# A minibinder against a DUF952 domain-containing protein

The starting design is a helical minibinder of 82 residues that rests mainly its second and third helices against the target, a DUF952 domain-containing protein from Actinomycetes.

Target sequence: MTIYHIAARSSWDAAVATGEYRVSTLEQSLDEVGFIHASFADQIAGTADRFYRPAAEAGVRLCVLVIDEDSVRAAGTEIREEAGNGQRFPHIYGPLATDCVTEVREAAFGADGAFRY

Starting design: QNEPVREELRRILIRMIRRIQRRLRARAGGNRLADAEDEDQLALAQYWLRKVEAGDYGLDATLFAIGFKDAEIVLRIYRANQ

Folding the sequences together gives this model.
């Protein structure tokens, strides 16, 4: 099953160099939060709108990490589905090995305000 | 406007900005990937500080940005002033 994470491109580039992605949100690390925030496909637009539009306005380049759940679990990292904002979100309880990311999509808010990735 | 909340957010964001600037100065260009991350974090913290100083910020999004421990402090101030 596929889950998604909205990331700063700079954070992904740094993770490629080490082999491991450790950012929970743009501003907060895995160590600070205890898990990496992720989304199901139908949650991405709402999450971007609510929490990531400021980053785009600040000039941060965004991308979406397309993540294979089975690869994450095979690497020994737990994924829990937990409540947030009236929905249930996947949370990755550990570092995300970059090999578990099957695609990195450039992302941005279009002129119409819609998140595209 | 909840001025005690705004004042605490301002203090938190200024502290974040100073911490990032210290990291950038300490590296003095010695790690391009780390600098790129810190430049993004700096731009974002400065963006939030401008919004907070203008009184034009969303509490949920700002709490998400400042982290769990600081967010709890801000939320306690918010609840005490409702």
């Amino acid at each position: 099953m596929t889950i998604y994470h909205i990331a700063a491109r700079s954070s992904w580039d740094a993770a490629v160099a080490t082999g491991e992605y450790r950012v929970s949100t743009l501003e907060q690390s895995l160590d600070e939060v205890g898990f990496i925030h992720a989304s199901f496909a139908d949650q991405i637009a709402g999450t971007a709108d609510r929490f990531y539009r400021p980053a785009a306005e600040a000039g941060v380049r965004l991308c979406v990490l397309v993540i294979d759940e089975d690869s994450v679990r095979a690497a020994g990292t737990e994924i829990r589905e937990e409540a947030g904002n009236g929905q249930r979100f996947p949370h990755i309880y550990g570092p995300l090995a970059t090999d578990c990311v099957t695609e990195v999509r450039e992302a941005a808010f279009g002129a119409d305000g819609a998140f595209r990735y | 406007q909840n001025e005690p909340v705004r004042e605490e957010l301002r203090r938190i964001l200024i502290r974040m900005i100073r911490r990032i600037q210290r990291r950038l100065r300490a590296r003095a260009g010695g790690n391009r990937l780390a600098d790129a991350e810190d430049e993004d974090q700096l731009a974002l913290a400065q963006y939030w500080l401008r919004k907070v100083e203008a009184g034009d910020y969303g509490l949920d999004a700002t709490l998400f940005a400042i982290g769990f421990k600081d967010a709890e402090i801000v939320l306690r101030i918010y609840r005490a002033n409702q």

Binder helix 2 runs from target Ser10, Ser11 and Ala14 to a helical patch around target Pro54. Helix 3 and the following loop meet target Arg50, Phe51 and the loop spanning Thr25 to Gln28. All replacements are in the binder. Structures and effects on binding are a prediction model's estimates, presumably sensible but not measured.

## Helices 2 and 3 along the target

Step 1 pairs p.Asn31Asp, in a loop, with p.Asp60Glu, in helix 3, and predicted binding is essentially unchanged. Neither residue at 31 holds a steady contact. Glu60 keeps the salt bridge to target Arg50 and adds packing against target Phe51, so either acid seems to serve. Neither replacement is kept.

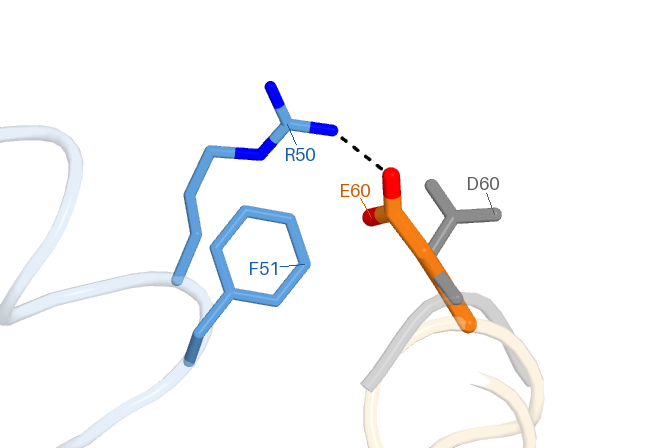
The p.Asp60Glu site, with the old side chain gray, the new one orange, and target Arg50 and Phe51 blue. The close-ups each come from a single predicted structure, whose polar contacts are dashed; the description keeps to bonds found in a majority of the models.

Step 2, p.Tyr47Lys in helix 2, scores far below the working design. Tyr47 lies against target Pro54, Glu57 and Ala58 and hydrogen-bonds to that glutamate. With lysine, the binder cannot be placed reliably. A flexible cation probably cannot stand in for the ring's broad surface, even beside an acid, and Tyr47 stays.

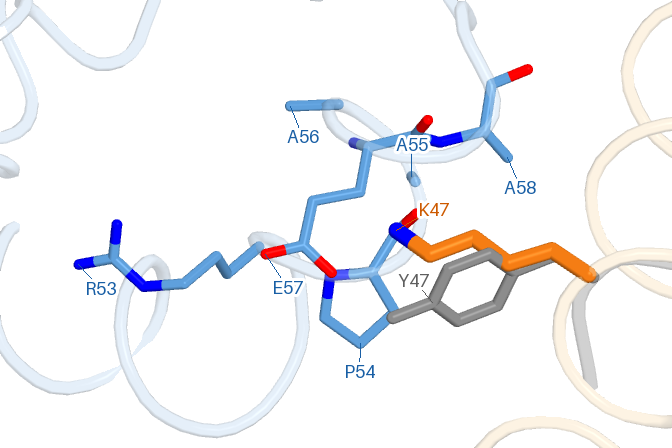
The p.Tyr47Lys variant laid onto the earlier pose, beside target Arg53 through Ala58.

In step 3, p.Phe64Tyr in helix 3 and p.Gly67Gln in the next loop together score about level with the working design. Phe64 touches target Thr25, His37 and Phe51, whereas Tyr64 here finds no lasting partner. Gln67 rests on target Gln28, which glycine only grazes, and binder Lys69 reaches target Glu32. Gains and losses may cancel; the pair is set aside.

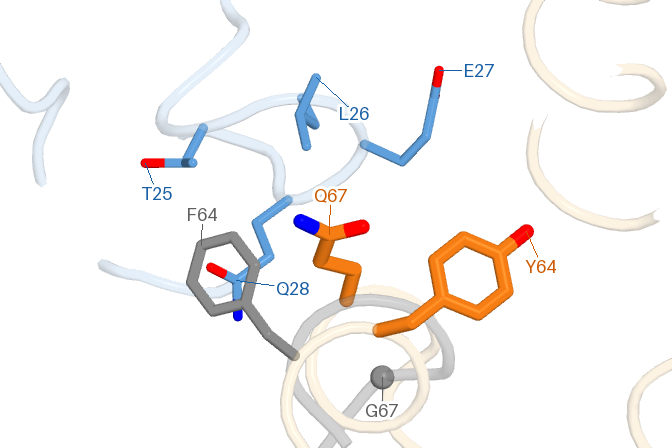
Replacements p.Phe64Tyr and p.Gly67Gln near target Thr25 through Gln28, with the old binder laid onto the new pose.

Step 4 combines p.Glu37Ser in helix 2 with p.Phe64Val, and predicted binding is much weaker. Glu37 covers target Ser10, Ser11 and Ala14, with a hydrogen bond to Ser11. Shortening both side chains plausibly removes support from two patches, but no dependable pose emerges and their effects cannot be separated here. Both are dropped.

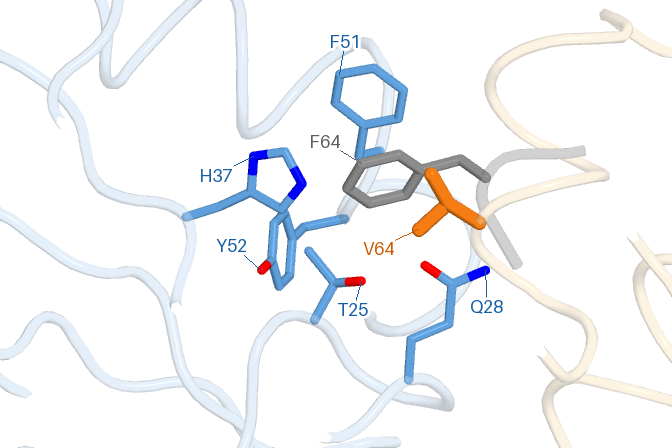
The p.Phe64Val site among target Thr25, Gln28, His37, Phe51 and Tyr52.

With p.Phe64Tyr alone, in step 5, predicted binding is stronger. The ring still meets target Thr25 and Phe51, though no longer His37. Binder Leu63 gains a backbone hydrogen bond to target Gln28, and binder Phe68 settles against target Gln28 and Glu32, while helix 2 gives up some packing. A ring with a polar tip may suit this partly polar patch, although step 3 suggests that the benefit depends on the neighboring loop. Tyr64 enters the working design.

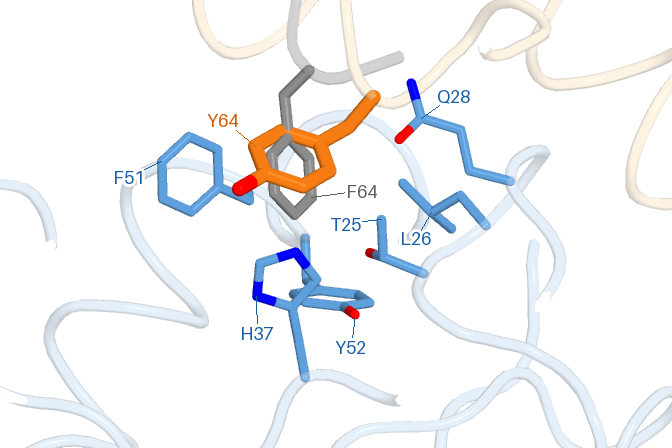
The p.Phe64Tyr site with target Thr25, Leu26, Gln28, His37, Phe51 and Tyr52.

## Around the target's Thr25 to Gln28 loop and Ser10

Step 6 makes p.Ile66Arg in the loop after helix 3 and scores far below the working design. The backbone of Ile66 hydrogen-bonds to target Gln28; Arg66 only brushes target Gln28 and Phe51. The binder shifts, losing the Leu63 hydrogen bond and Tyr64's packing. Isoleucine, which is retained, may help by holding the backbone in shape.

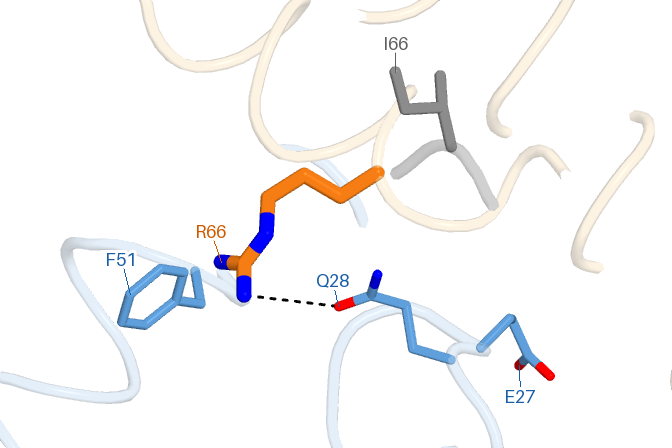
Replacement p.Ile66Arg beside target Glu27, Gln28 and Phe51.

For p.Ala36Gly in helix 2, step 7, predicted binding is weaker. Both residues merely skim target Ser10. Helix 2 gains contacts elsewhere, but Asp60's salt bridge and the backbone bonds from Leu63 and Ile66 to target Gln28 disappear. Glycine may loosen the helix and change how the binder sits, and it is not kept.

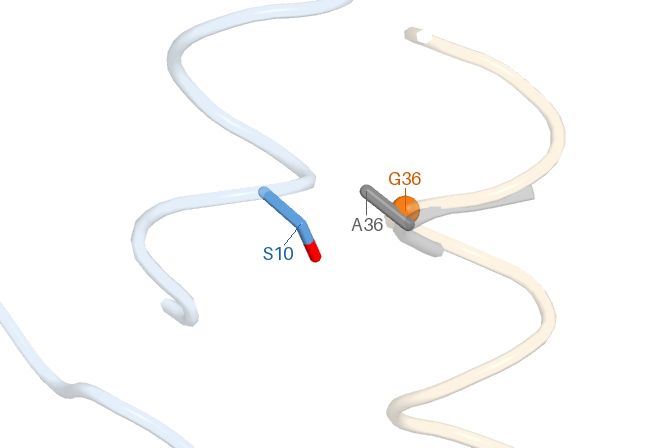
Replacement p.Ala36Gly next to target Ser10.

Step 8 joins p.Leu44Val in helix 2 to p.Tyr64Ser, and the pair scores far below the working design. Leu44 nestles against target Leu26, Pro54 and Ala55, and Tyr64 against target Thr25 and Phe51. The variant has no trustworthy placement and is discarded. Lost nonpolar bulk is a likely cause, though neither replacement is isolated.

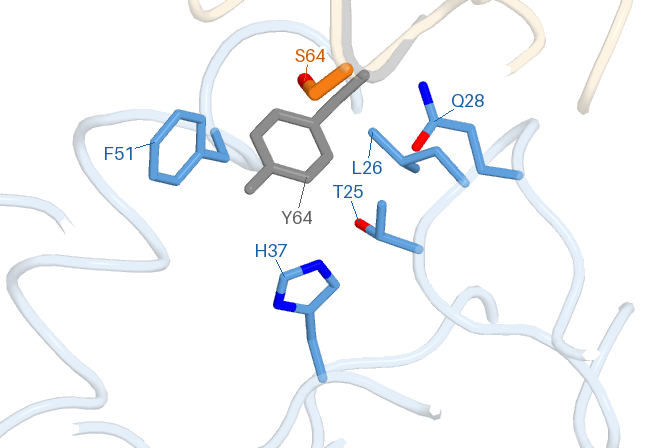
The p.Tyr64Ser site, with the variant laid onto the earlier pose, near target Thr25, Leu26, Gln28, His37 and Phe51.

Step 9 brings p.Gln41Arg to helix 2 and strengthens predicted binding. In the working design, Gln41 leans on target Glu27. Arginine preserves that contact and adds a salt bridge to the same residue, so charge pairing is the likely gain. Arg41 is carried forward.

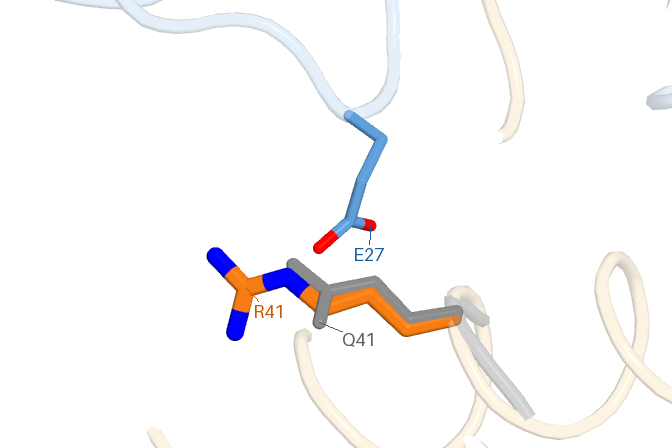
Replacement p.Gln41Arg with target Glu27.

Step 10, p.Ala36Ser, makes no appreciable difference to predicted binding. Serine, like alanine, hardly reaches target Ser10. This tolerance fits the idea that glycine's cost comes from backbone flexibility. Ala36 remains.

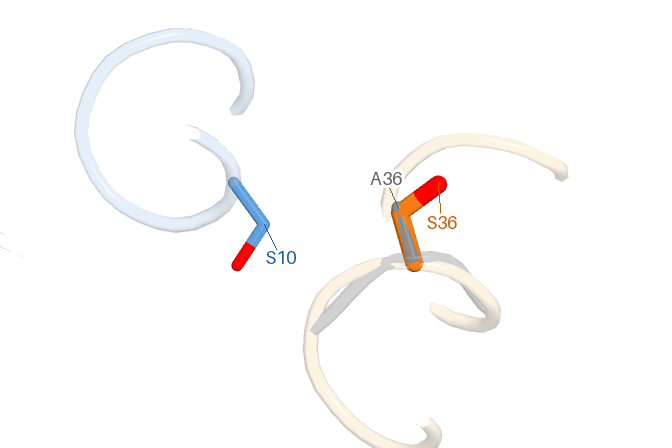
Replacement p.Ala36Ser beside target Ser10.

In step 11, p.Leu63Tyr in helix 3 scores below the working design. Leu63's backbone bond to target Gln28 goes, and tyrosine makes no steady contact in return. Backbone bonds from binder Tyr64 to target Glu27 and from binder Ile66 to target Gln28 also vanish. The larger ring perhaps nudges this segment out of register; leucine stays.

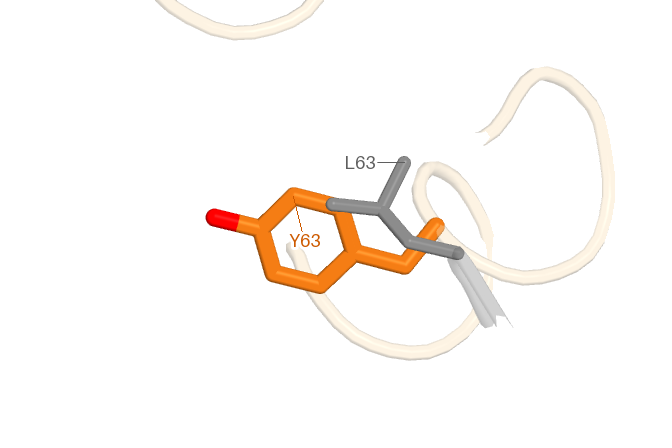
The p.Leu63Tyr site, with no target residue near enough to draw.

Step 12 applies p.Glu37Ser alone, and predicted binding is much weaker. Serine still hydrogen-bonds to target Ser11 but loses glutamate's packing across target Ser10, Ser11 and Ala14. Despite some new packing elsewhere, Arg41's salt bridge and backbone bonds from Leu63 and Tyr64 are lost. The hydrogen bond alone seems insufficient, and Glu37 is retained.

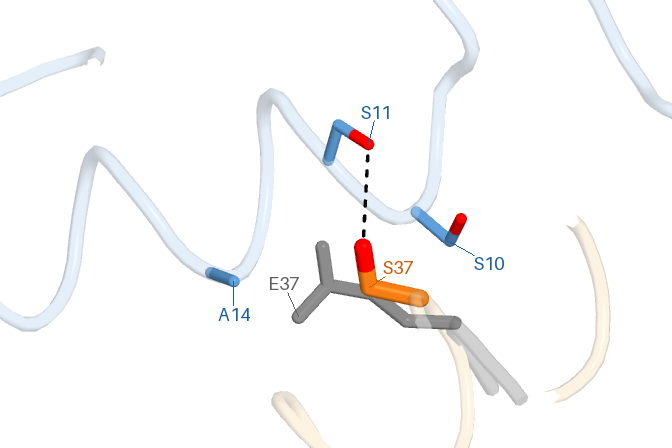
Replacement p.Glu37Ser against target Ser10, Ser11 and Ala14.

Step 13 repeats p.Ile66Arg, now with Arg41 present, and scores far below the working design. Arg66 has no stable contact to replace the backbone bond to target Gln28. The binder again moves, breaking the salt bridges of Arg41 and Asp60 and parting its Met16 from target Glu27. The repeat supports a shaping role for Ile66, which stays.

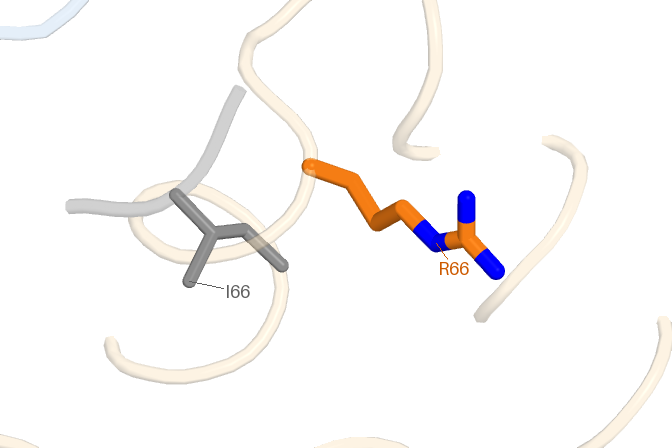
The p.Ile66Arg site, with the old binder laid onto the new pose and no target residue close enough to draw.

## The helix 2 face and its surroundings

Step 14 couples p.Asp40Tyr in helix 2 with p.Ala71Gln in helix 4, leaving predicted binding far weaker. Asp40 hydrogen-bonds to target Ser10 and touches target Val60, while Ala71 scarcely meets target Gln28. No reliable pose is found. Tyrosine might crowd the aspartate's site, but either replacement could be responsible, and neither is kept.

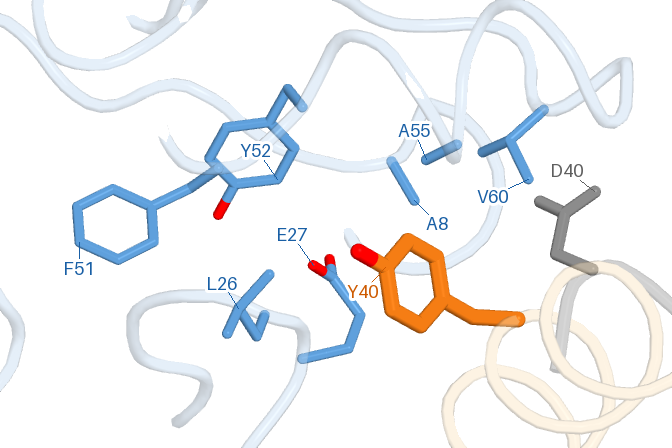
The p.Asp40Tyr site with target Ala8, Leu26, Glu27, Phe51, Tyr52, Ala55 and Val60.

Together, p.Asp35Gln and p.Glu37Ala in helix 2 score below the working design in step 15. Position 35 has no steady partner either way, and Ala37 keeps only the packing on target Ser10. Arg41 trades its salt bridge for a hydrogen bond to target Ser11, and Tyr47 loses its bond to target Glu57. Reduced reach at 37 would agree with step 12, though these contacts do not clearly explain the milder drop. The pair is dropped.

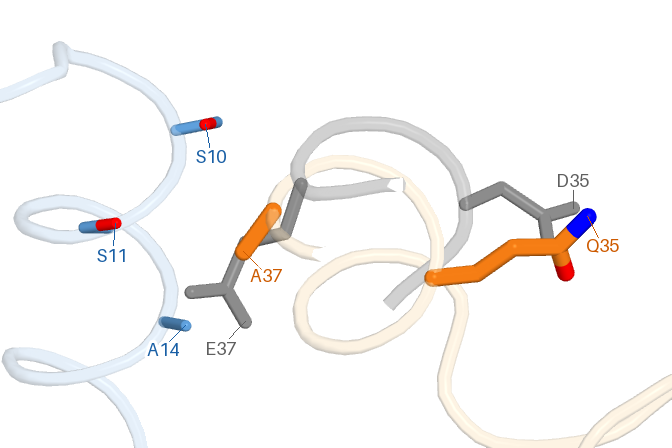
Replacements p.Glu37Ala and p.Asp35Gln, with target Ser10, Ser11 and Ala14.

Step 16 makes p.Trp48Leu in helix 2 and p.Gly58Ser in the following loop, and scores above the working design. Leucine takes over tryptophan's contact with target Pro54, and Ser58 just grazes target Arg50, where glycine has no steady contact. Binder Leu44, Asp60 and Ala61 gain packing on target Ala58, Arg50 and Phe51, respectively, while Tyr64 loses its backbone bond to target Glu27. The helices may seat more closely, but the credit cannot be divided. Both replacements are kept.

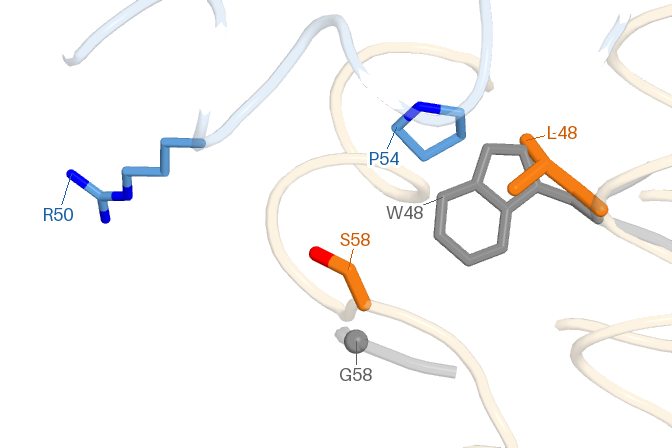
Replacements p.Trp48Leu and p.Gly58Ser, with target Arg50 and Pro54.

## The whole interface

The best design carries p.Gln41Arg, p.Trp48Leu, p.Gly58Ser and p.Phe64Tyr. It scores far above the start, and its interface is predicted with confidence.

Final design: QNEPVREELRRILIRMIRRIQRRLRARAGGNRLADAEDEDRLALAQYLLRKVEAGDYSLDATLYAIGFKDAEIVLRIYRANQ

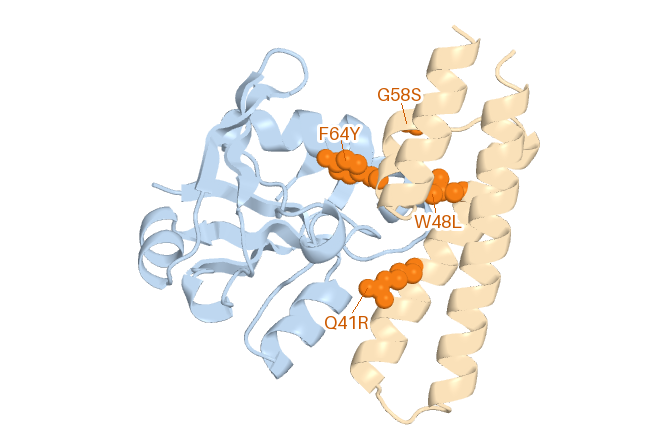
The final complex, with the target pale blue, the binder pale orange, and side chains that differ from the start as orange spheres.

Along helix 2, the predictions favor glutamate's reach at 37 across target Ser10, Ser11 and Ala14, arginine at 41 opposite target Glu27, and tyrosine at 47 over target Pro54. A small acid at 40, leucines at 44 and 48, and serine at 58 have support only from paired replacements.

Along helix 3, they favor tyrosine at 64 against target Thr25 and Phe51, and accept either acid at 60 beside target Arg50. They also favor keeping Leu63 and the nearby loop residue Ile66, whose backbones bond to target Gln28.

The choices they argue against are glycine at 36, short side chains at 37, lysine at 47, tyrosine at 63 and arginine at 66, along with the tested pairs that shrink position 64 or enlarge position 40.